Changing an antibody Fv against Enterococcus QueD

The target, 6-carboxytetrahydropterin synthase QueD: MIITKIFQFDMAHMLDGHDGKCRNLHGHTYKLKTGIKGELIQKGPQKGMVMDYGEIKDIVNENILSKMDHAYIFDKNSNVESEISSILIKNNQKVYCFDERTTAENLSKHIYKILKGKIPNLIFVEVFETPSSSAYFGDYNE

The starting Fv: VH: EVQLVQSGPELKKPGASVKVSCKASGYDSDVLMLNWVRQAPGQGLEWMGWIRMFNGKTTYADDFKGRFVFSLDTSVSTAYLQISSLKAEDTAVYYCERVGRPGNWGQGTLVTVSS VL: DIQVTQSPSSLSASVGDRVTITCITSTDEPIKLNWYQQKPGKVPKLLISGATTLEPGVPSRFSGSGSGTDFTLTISSLQPEDVATYYCLQTQLNSDTFGQGTKVEIK

Computed backbone of the complex, before any changes:
């Protein structure tokens, strides 16, 4: 049985060095879809569930949304992105430091790595930059 | 909240060098920027510049371009101020302070330069 | 170069007096101006951020005003525990500049 839970958060970013529109600073309302695989719980207050949705919510809020929602996410290896982050930090704005380009692909891998350590039965995440564009990462692809 | 803990006092002779540390601990320490601020005995506060903890890049105030070098060790979340060719006028308390959250100061490090 | 002229350099006043400290900046660019209190032997303490915002736990007798190049810290009724040196700090994109400080004493 696979259960899913979807979250929403807003970030601004740019892809420094990109030759298309994404090189410009812009924002997305991201959707994060989490997939968890397991057997149904047989006894207790969570009987009939794979995992309690409230528990999933608390873990994702604490480890992902509290840090990323309404942040400027930037590649620390980009001079331009780092200069912008410095201005934002100096003005007490929320930033999220990334160690590579802030593509949906890299973001999905990053989020999966964090959440897998907290939810052992996590089998995938999917990150949507737009309603029609997403990156999927997890064990399921194997 | 971020805590800033600085190294202890230093007594040096002119011409020597010194390295003051500022260890950051707490949530979000990897996105810090830190000011360095000098206060000579009986004198006012002087902004020396800042360092970005996430990539080690620095900005120096004009009067501190030269003998003053900021550096970083990310493995221990520690920023450093190194002062070379020490002069008597370098005698001061040196503070680190969090950029963007003013009022978050280290306890200060007294550096005394005397023959 | 950015300059911040803080005045007066020192003052003496009686308990209950209104005290006014000013900072004049050399630039009219959009900036933040902060006010700090430093008691003898202590690290500086932030009183006011963004020229006017009183920090949590700071007594309401402290207030900040001003915009552009002219800024004022006011202590409406001076108390014995307000004996300190007060600094303004002008922040800009790539630099910070402290005023030279104002030493406040009780007569």
């Amino acid at each position: 049985m696979i259960i899913t839970k979807i979250f929403q958060f807003d970030m601004a970013h740019m892809l420094d060095g990109h030759d298309g529109k994404c090189r410009n600073l812009h924002g997305h309302t991201y959707k994060l879809k989490t997939g968890i695989k397991g057997e149904l719980i047989q006894k207790g207050p969570q009987k009939g569930m794979v995992m309690d949705y409230g528990e999933i919510k608390d873990i994702v809020n604490e480890n992902i949304l509290s840090k990323m929602d309404h942040a400027y996410i930037f590649d620390k290896n980009s001079n331009v992105e780092s200069e912008i982050s410095s201005i934002l930090i100096k003005n007490n704005q929320k930033v999220y430091c990334f160690d590579e380009r802030t593509t949906a692909e890299n973001l999905s891998k990053h989020i999966y790595k964090i959440l897998k350590g907290k939810i052992p039965n996590l089998i995938f995440v999917e990150v949507f930059e737009t309603p029609s564009s997403s990156a999927y990462f997890g064990d399921y692809n194997e | 909240e971020v805590q800033l803990v600085q190294s202890g006092p230093e007594l040096k002779k002119p011409g020597a060098s010194v390295k003051v540390s500022c260890k950051a601990s707490g949530y979000d320490s990897d996105v810090l920027m830190l000011n360095w601020v000098r206060q000579a005995p009986g004198q006012g506060l002087e902004w020396m510049g800042w360092i970005r903890m996430f990539n080690g890049k620095t900005t120096y105030a004009d009067d501190f371009k030269g003998r003053f070098v900021f550096s970083l060790d990310t493995s221990v979340s520690t920023a450093y101020l190194q002062i070379s060719s020490l002069k008597a006028e370098d005698t001061a308390v040196y503070y680190c302070e969090r950029v963007g959250r003013p009022g978050n100061w280290g306890q200060g490090t007294l550096v005394t330069v005397s023959s | 170069d950015i300059q911040v002229t803080q005045s007066p350099s020192s003052l003496s006043a009686s308990v209950g007096d209104r005290v006014t400290i000013t900072c004049i900046t050399s630039t009219d660019e959009p900036i933040k101006l902060n006010w700090y209190q430093q008691k003898p032997g202590k690290v500086p303490k932030l009183l006011i951020s963004g020229a006017t915002t009183l920090e949590p736990g700071v007594p309401s007798r402290f207030s900040g005003s001003g915009s552009g190049t002219d800024f004022t810290l006011t202590i409406s009724s001076l108390q014995p525990e307000d004996v300190a040196t007060y600094y303004c700090l002008q922040t800009q994109l790539n630099s910070d500049t402290f005023g030279q400080g104002t030493k406040v004493e009780i007569k």

The site centred on a target helix bearing Ser82, Ser86, Ile87, Ile89 and Lys90, flanked by strand residues Phe74, Val95 and Cys97. Antibody residues carry H: (heavy) or L: (light) and are numbered sequentially along each chain; unprefixed residues are the target's. All structures and binding outcomes here were computed, not measured. Each design was built on and compared with the current lead, initially the starting Fv.

The first design, H:F54Y/L:S95A, left predicted binding about the same and was not kept. H:Tyr54 traded the phenylalanine's packing against Ser82 and Ile89 for Lys76 and hydrogen-bonded to Ser85, while L:95 lost its backbone hydrogen bond to Lys90. Gains and losses may have cancelled.

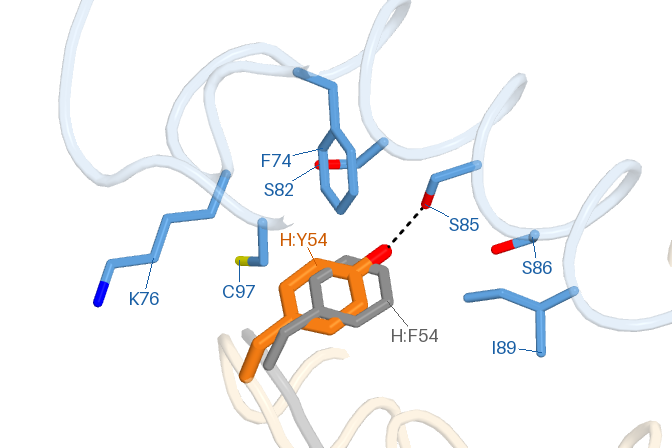
H:F54Y near Phe74, Ser85 and Cys97, with the old side chain gray, the new one orange and target residues blue. Only one of the repeated predictions is pictured each time, with dashes for its possible hydrogen bonds; the text counts only contacts that most of the models share.

L:I31F/L:Q92R outperformed in silico and became the current lead. Neither residue at L:31 made steady contact, and L:Arg92 kept the glutamine's backbone hydrogen bond to Lys90, so these contacts do not explain the gain. Elsewhere, H:Asp30 formed a salt bridge with Lys76, while H:Phe54 left Phe74 and Cys97.

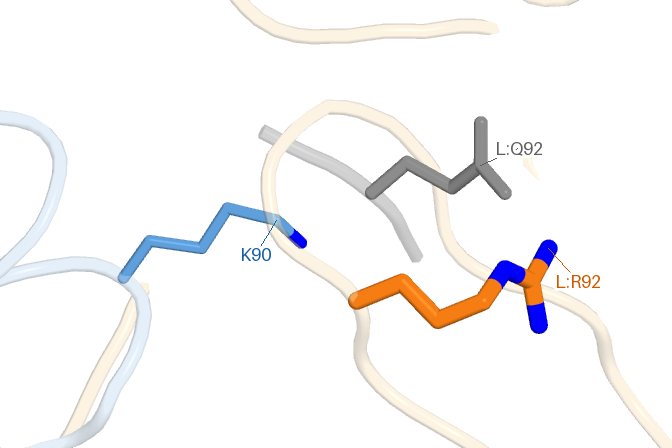
L:Q92R beside Lys90.

With H:V99K/H:G100L, predicted binding was far weaker. H:Val99 had packed against Lys90 and H:Gly100 had grazed Ile89 and Asn92, but the variant could not be placed reliably. Charge repulsion from Lys90 and crowding are both plausible causes.

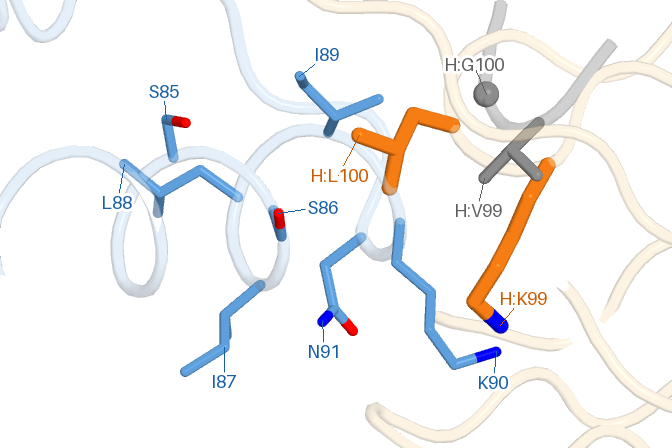
H:V99K/H:G100L overlaid on the earlier pose, near Ile89 and Lys90.

L:P30F/L:K32L greatly improved the modelled interface and was carried forward. L:Leu32 replaced the lysine's hydrogen bond to Asn91 with packing, while L:30 still made no steady contact. The pose shifted, bringing H:Leu32 onto Ile89 and Cys97 and H:Met33 onto Lys90, and breaking the H:Asp30 salt bridge. Better nonpolar packing may explain the gain, though neither change can be credited alone.

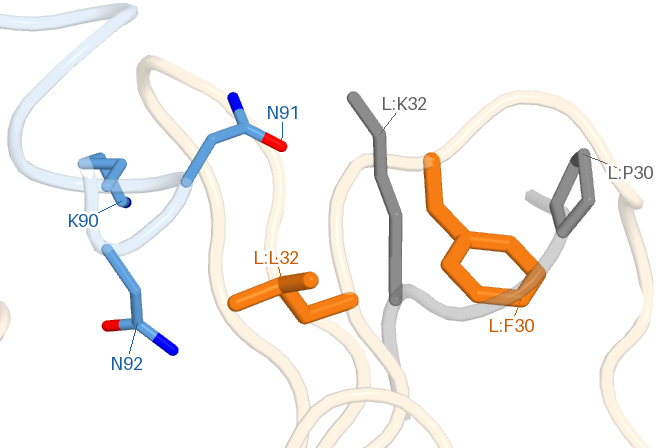
L:P30F/L:K32L near Lys90, Asn91 and Asn92, with the old binder overlaid on the new pose.

H:G100R/L:L32F was predicted to diminish binding sharply. H:Arg100 packed against Ile89, and L:Phe32 reached Asn92 as well as Asn91, but H:Val99 lost Ile89 and H:Leu32 lost Cys97. The added bulk may have displaced better-fitting neighbours.

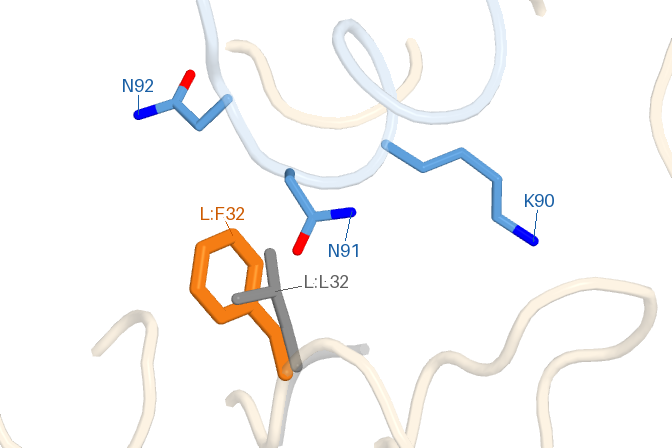
L:L32F beside Lys90, Asn91 and Asn92.

L:L32T underperformed by a wide margin in silico. The shorter, more polar threonine only brushed Asn91, and H:Leu32 came off Ile89 and Cys97 as H:Asp30 returned to Lys76. This partial reversal suggests that the light-chain leucine helped hold the shifted pose.

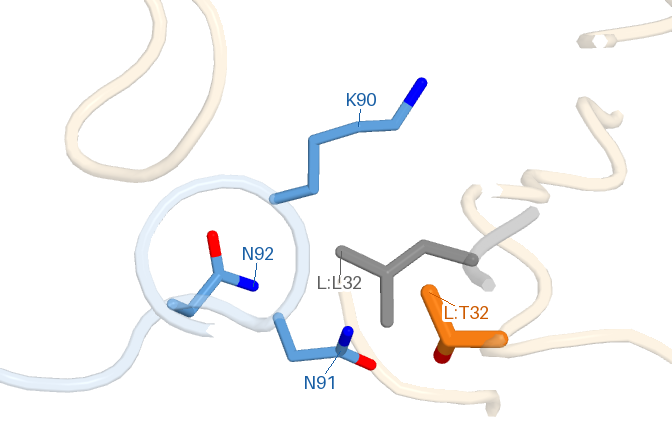
L:L32T beside Lys90, Asn91 and Asn92.

H:N55D was predicted to boost binding, and this design became the current lead. The asparagine had only skimmed Lys76 and Ser82, and the aspartate made no steady contact. Its negative charge might suit nearby Lys76, but the contacts do not establish a reason.

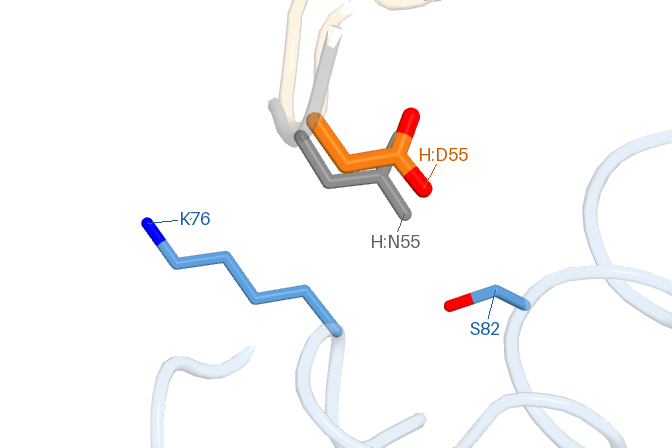
H:N55D near Lys76 and Ser82.

Under L:L32I, predicted binding was weaker. Isoleucine packed against Asn91 just as leucine had. The two differ in where they branch, so shape probably mattered here beyond hydrophobicity.

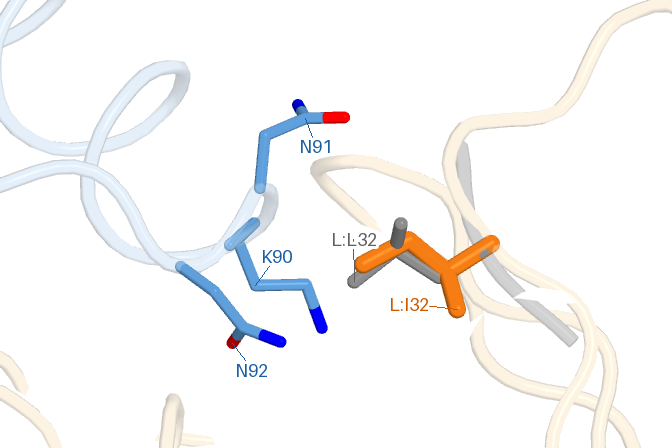
L:L32I beside Lys90, Asn91 and Asn92.

H:F54L made the modelled interface deteriorate severely. In the current lead, the phenylalanine lay against Phe74, Lys76, Ser82 and Cys97; leucine retained only Lys76, and H:Leu32 lost Ile89. Together with the earlier tolerance of tyrosine, this suggests that the patch needs a broad aromatic ring.

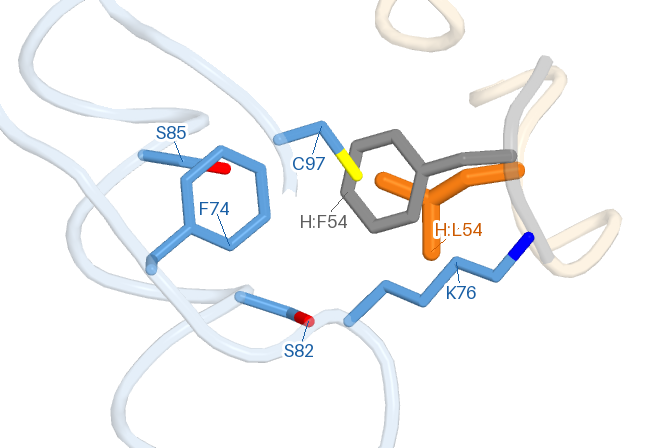
H:F54L near Phe74, Lys76, Ser82 and Cys97.

H:R52N/H:K57F was expected to hurt binding greatly. Both original residues formed salt bridges with Glu83, and the arginine also packed against Ser82 and hydrogen-bonded to Ser86. H:Asn52 merely grazed Ser86 and H:Phe57 found no steady partner, leaving the acidic Glu83 without either positive charge.

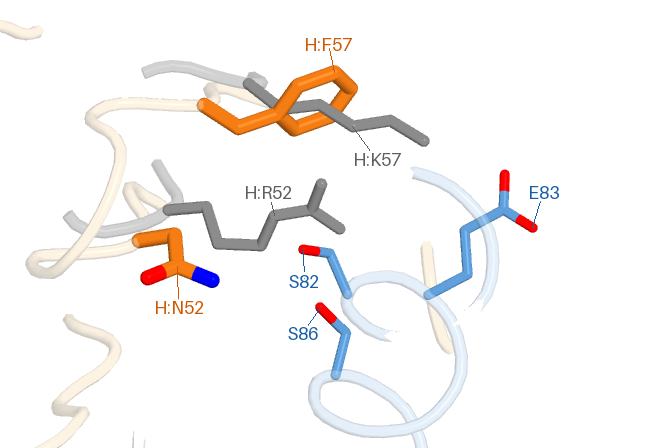
H:R52N/H:K57F near Ser82, Glu83 and Ser86.

H:R52N/L:S49L underperformed in silico. This time H:Asn52 hydrogen-bonded to Ser86, though it still lacked the arginine's contacts with Ser82 and Glu83. Framework residue L:Leu49 packed against Asn92, which serine had hardly reached. Keeping H:Lys57 may have softened the loss relative to the previous design, but so might the new leucine.

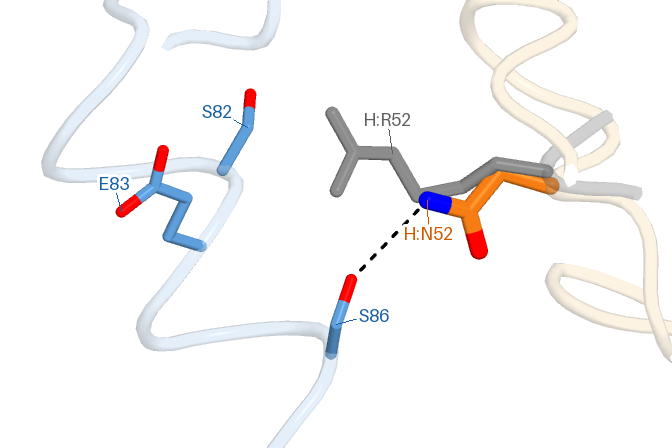
H:R52N near Ser82, Glu83 and Ser86.

For L:F31V/L:L32Y, predicted binding was much weaker. By this stage L:Phe31 packed against Ile87, Lys90 and Asn91, with L:Leu32 also on Asn91. Neither replacement held a steady contact, and new hydrogen bonds from H:Arg101 and the L:Leu93 backbone evidently did not make up for the lost packing.

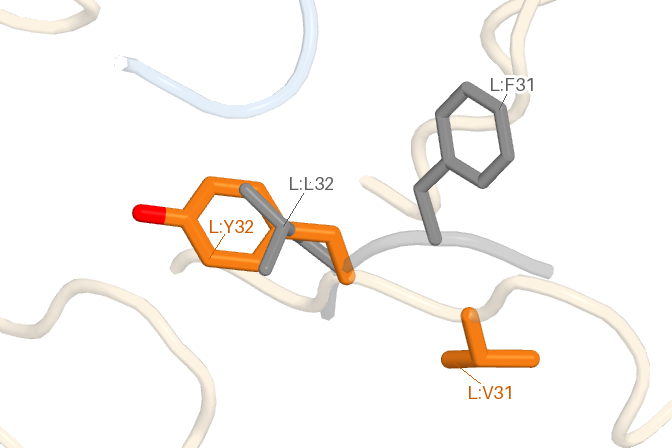
L:F31V/L:L32Y, with the old binder overlaid on the new pose and no target residue close enough to draw.

H:M33S/L:D96Q was predicted to diminish binding drastically, and no dependable pose emerged. The methionine had spanned Ser86, Ile89 and Lys90, and the aspartate had formed a salt bridge with Lys90. Serine lacks that reach and glutamine lacks that charge, so either loss could have been responsible.

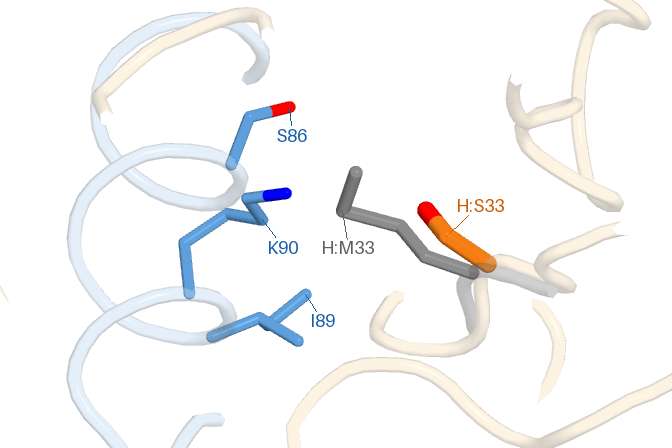
H:M33S overlaid on the earlier pose, near Ser86, Ile89 and Lys90.

H:L32W/H:W50E performed about as well as the current lead in silico and was not adopted. H:Trp32 added Val95 to the leucine's contacts with Ile89 and Cys97. H:Glu50 packed against Lys90 and formed a salt bridge with it, where tryptophan had made only glancing contact. L:Leu93, however, lost Ser86 and Ile87, perhaps offsetting these additions.

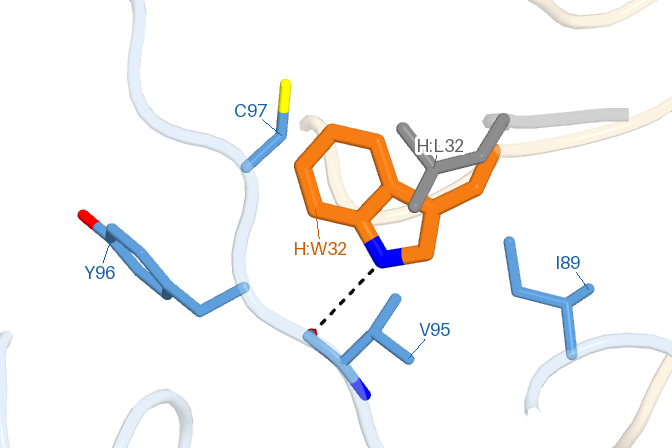
H:L32W near Ile89, Val95 and Cys97.

With H:M33W, the modelled interface deteriorated sharply. Tryptophan touched the same Ser86, Ile89 and Lys90 as methionine, but H:Arg52 lost Ser82 and Ser86, and H:Leu32 lost Ile89. The rigid ring system probably pushed its neighbours away from the helix.

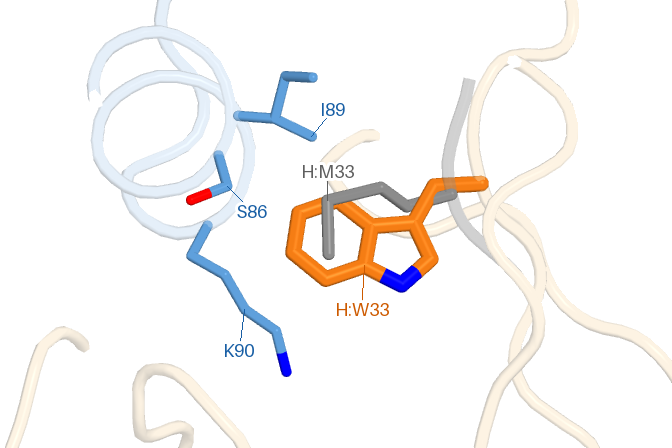
H:M33W against Ser86, Ile89 and Lys90.

H:K57E/H:G100L gave far weaker predicted binding, with no trustworthy placement on the target. The lysine that had paired with Glu83 became a like charge, and leucine added bulk where glycine had skirted Ile89 and Asn92. Either could have disrupted the fit.

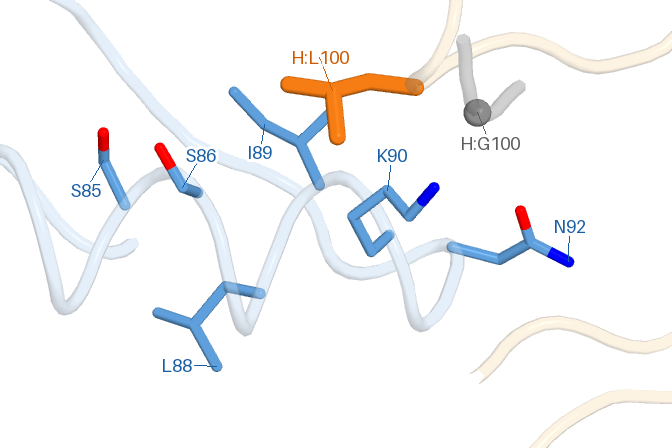
H:G100L overlaid on the earlier pose, near Ile89, Lys90 and Asn92.

H:G100Y/L:L32I was expected to hurt binding severely. H:Tyr100 packed against Asn92, which glycine had only brushed, and L:Ile32 touched both Asn91 and Asn92. Since L:L32I alone had cost less, the tyrosine probably added a penalty despite the extra contact.

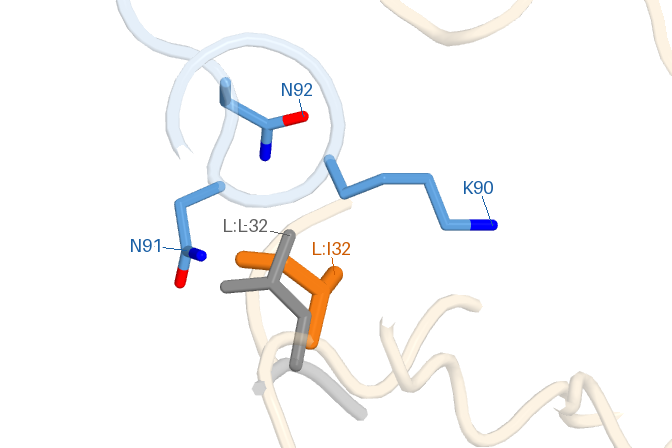
L:L32I near Lys90, Asn91 and Asn92.

The best design overall combined H:N55D with L:P30F/L:I31F/L:K32L/L:Q92R. Its predicted binding was far stronger than the starting Fv's, and its interface was modelled with confidence.

Its sequence: VH: EVQLVQSGPELKKPGASVKVSCKASGYDSDVLMLNWVRQAPGQGLEWMGWIRMFDGKTTYADDFKGRFVFSLDTSVSTAYLQISSLKAEDTAVYYCERVGRPGNWGQGTLVTVSS VL: DIQVTQSPSSLSASVGDRVTITCITSTDEFFLLNWYQQKPGKVPKLLISGATTLEPGVPSRFSGSGSGTDFTLTISSLQPEDVATYYCLQTRLNSDTFGQGTKVEIK

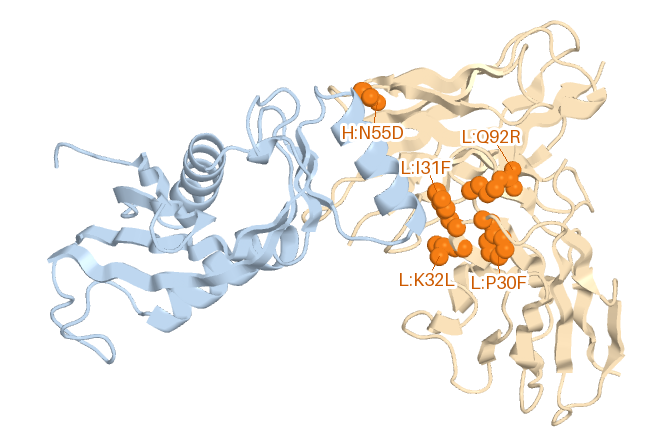
The whole final complex, with the target pale blue, the binder pale orange and side chains that differ from the start as orange spheres.

Against this target, the predictions favoured close nonpolar packing along the helix, bordered by complementary charges. On the heavy chain, that meant an aromatic ring at H:54 over Phe74 and Cys97, a flexible methionine at H:33 across Ser86, Ile89 and Lys90, and hydrophobic residues at H:32 and H:99 against Ile89. On the light chain, leucine at L:32 suited Asn91, while L:Phe31 and L:Leu93 covered Ile87. Glu83 was met by positive H:Arg52 and H:Lys57, and Lys90 by negative L:Asp96 and the backbone of L:92, although those roles were not tested singly. Aspartate was preferred to asparagine at H:55 without any steady contact.

The predictions argued against leucine at H:54, tryptophan at H:33, β-branched residues at L:32, and stripping the charged partners from Glu83. Every design that enlarged H:Gly100 also fared much worse in silico, always alongside another change. Added contacts were a poor guide on their own, especially when a larger side chain cost its neighbours their packing.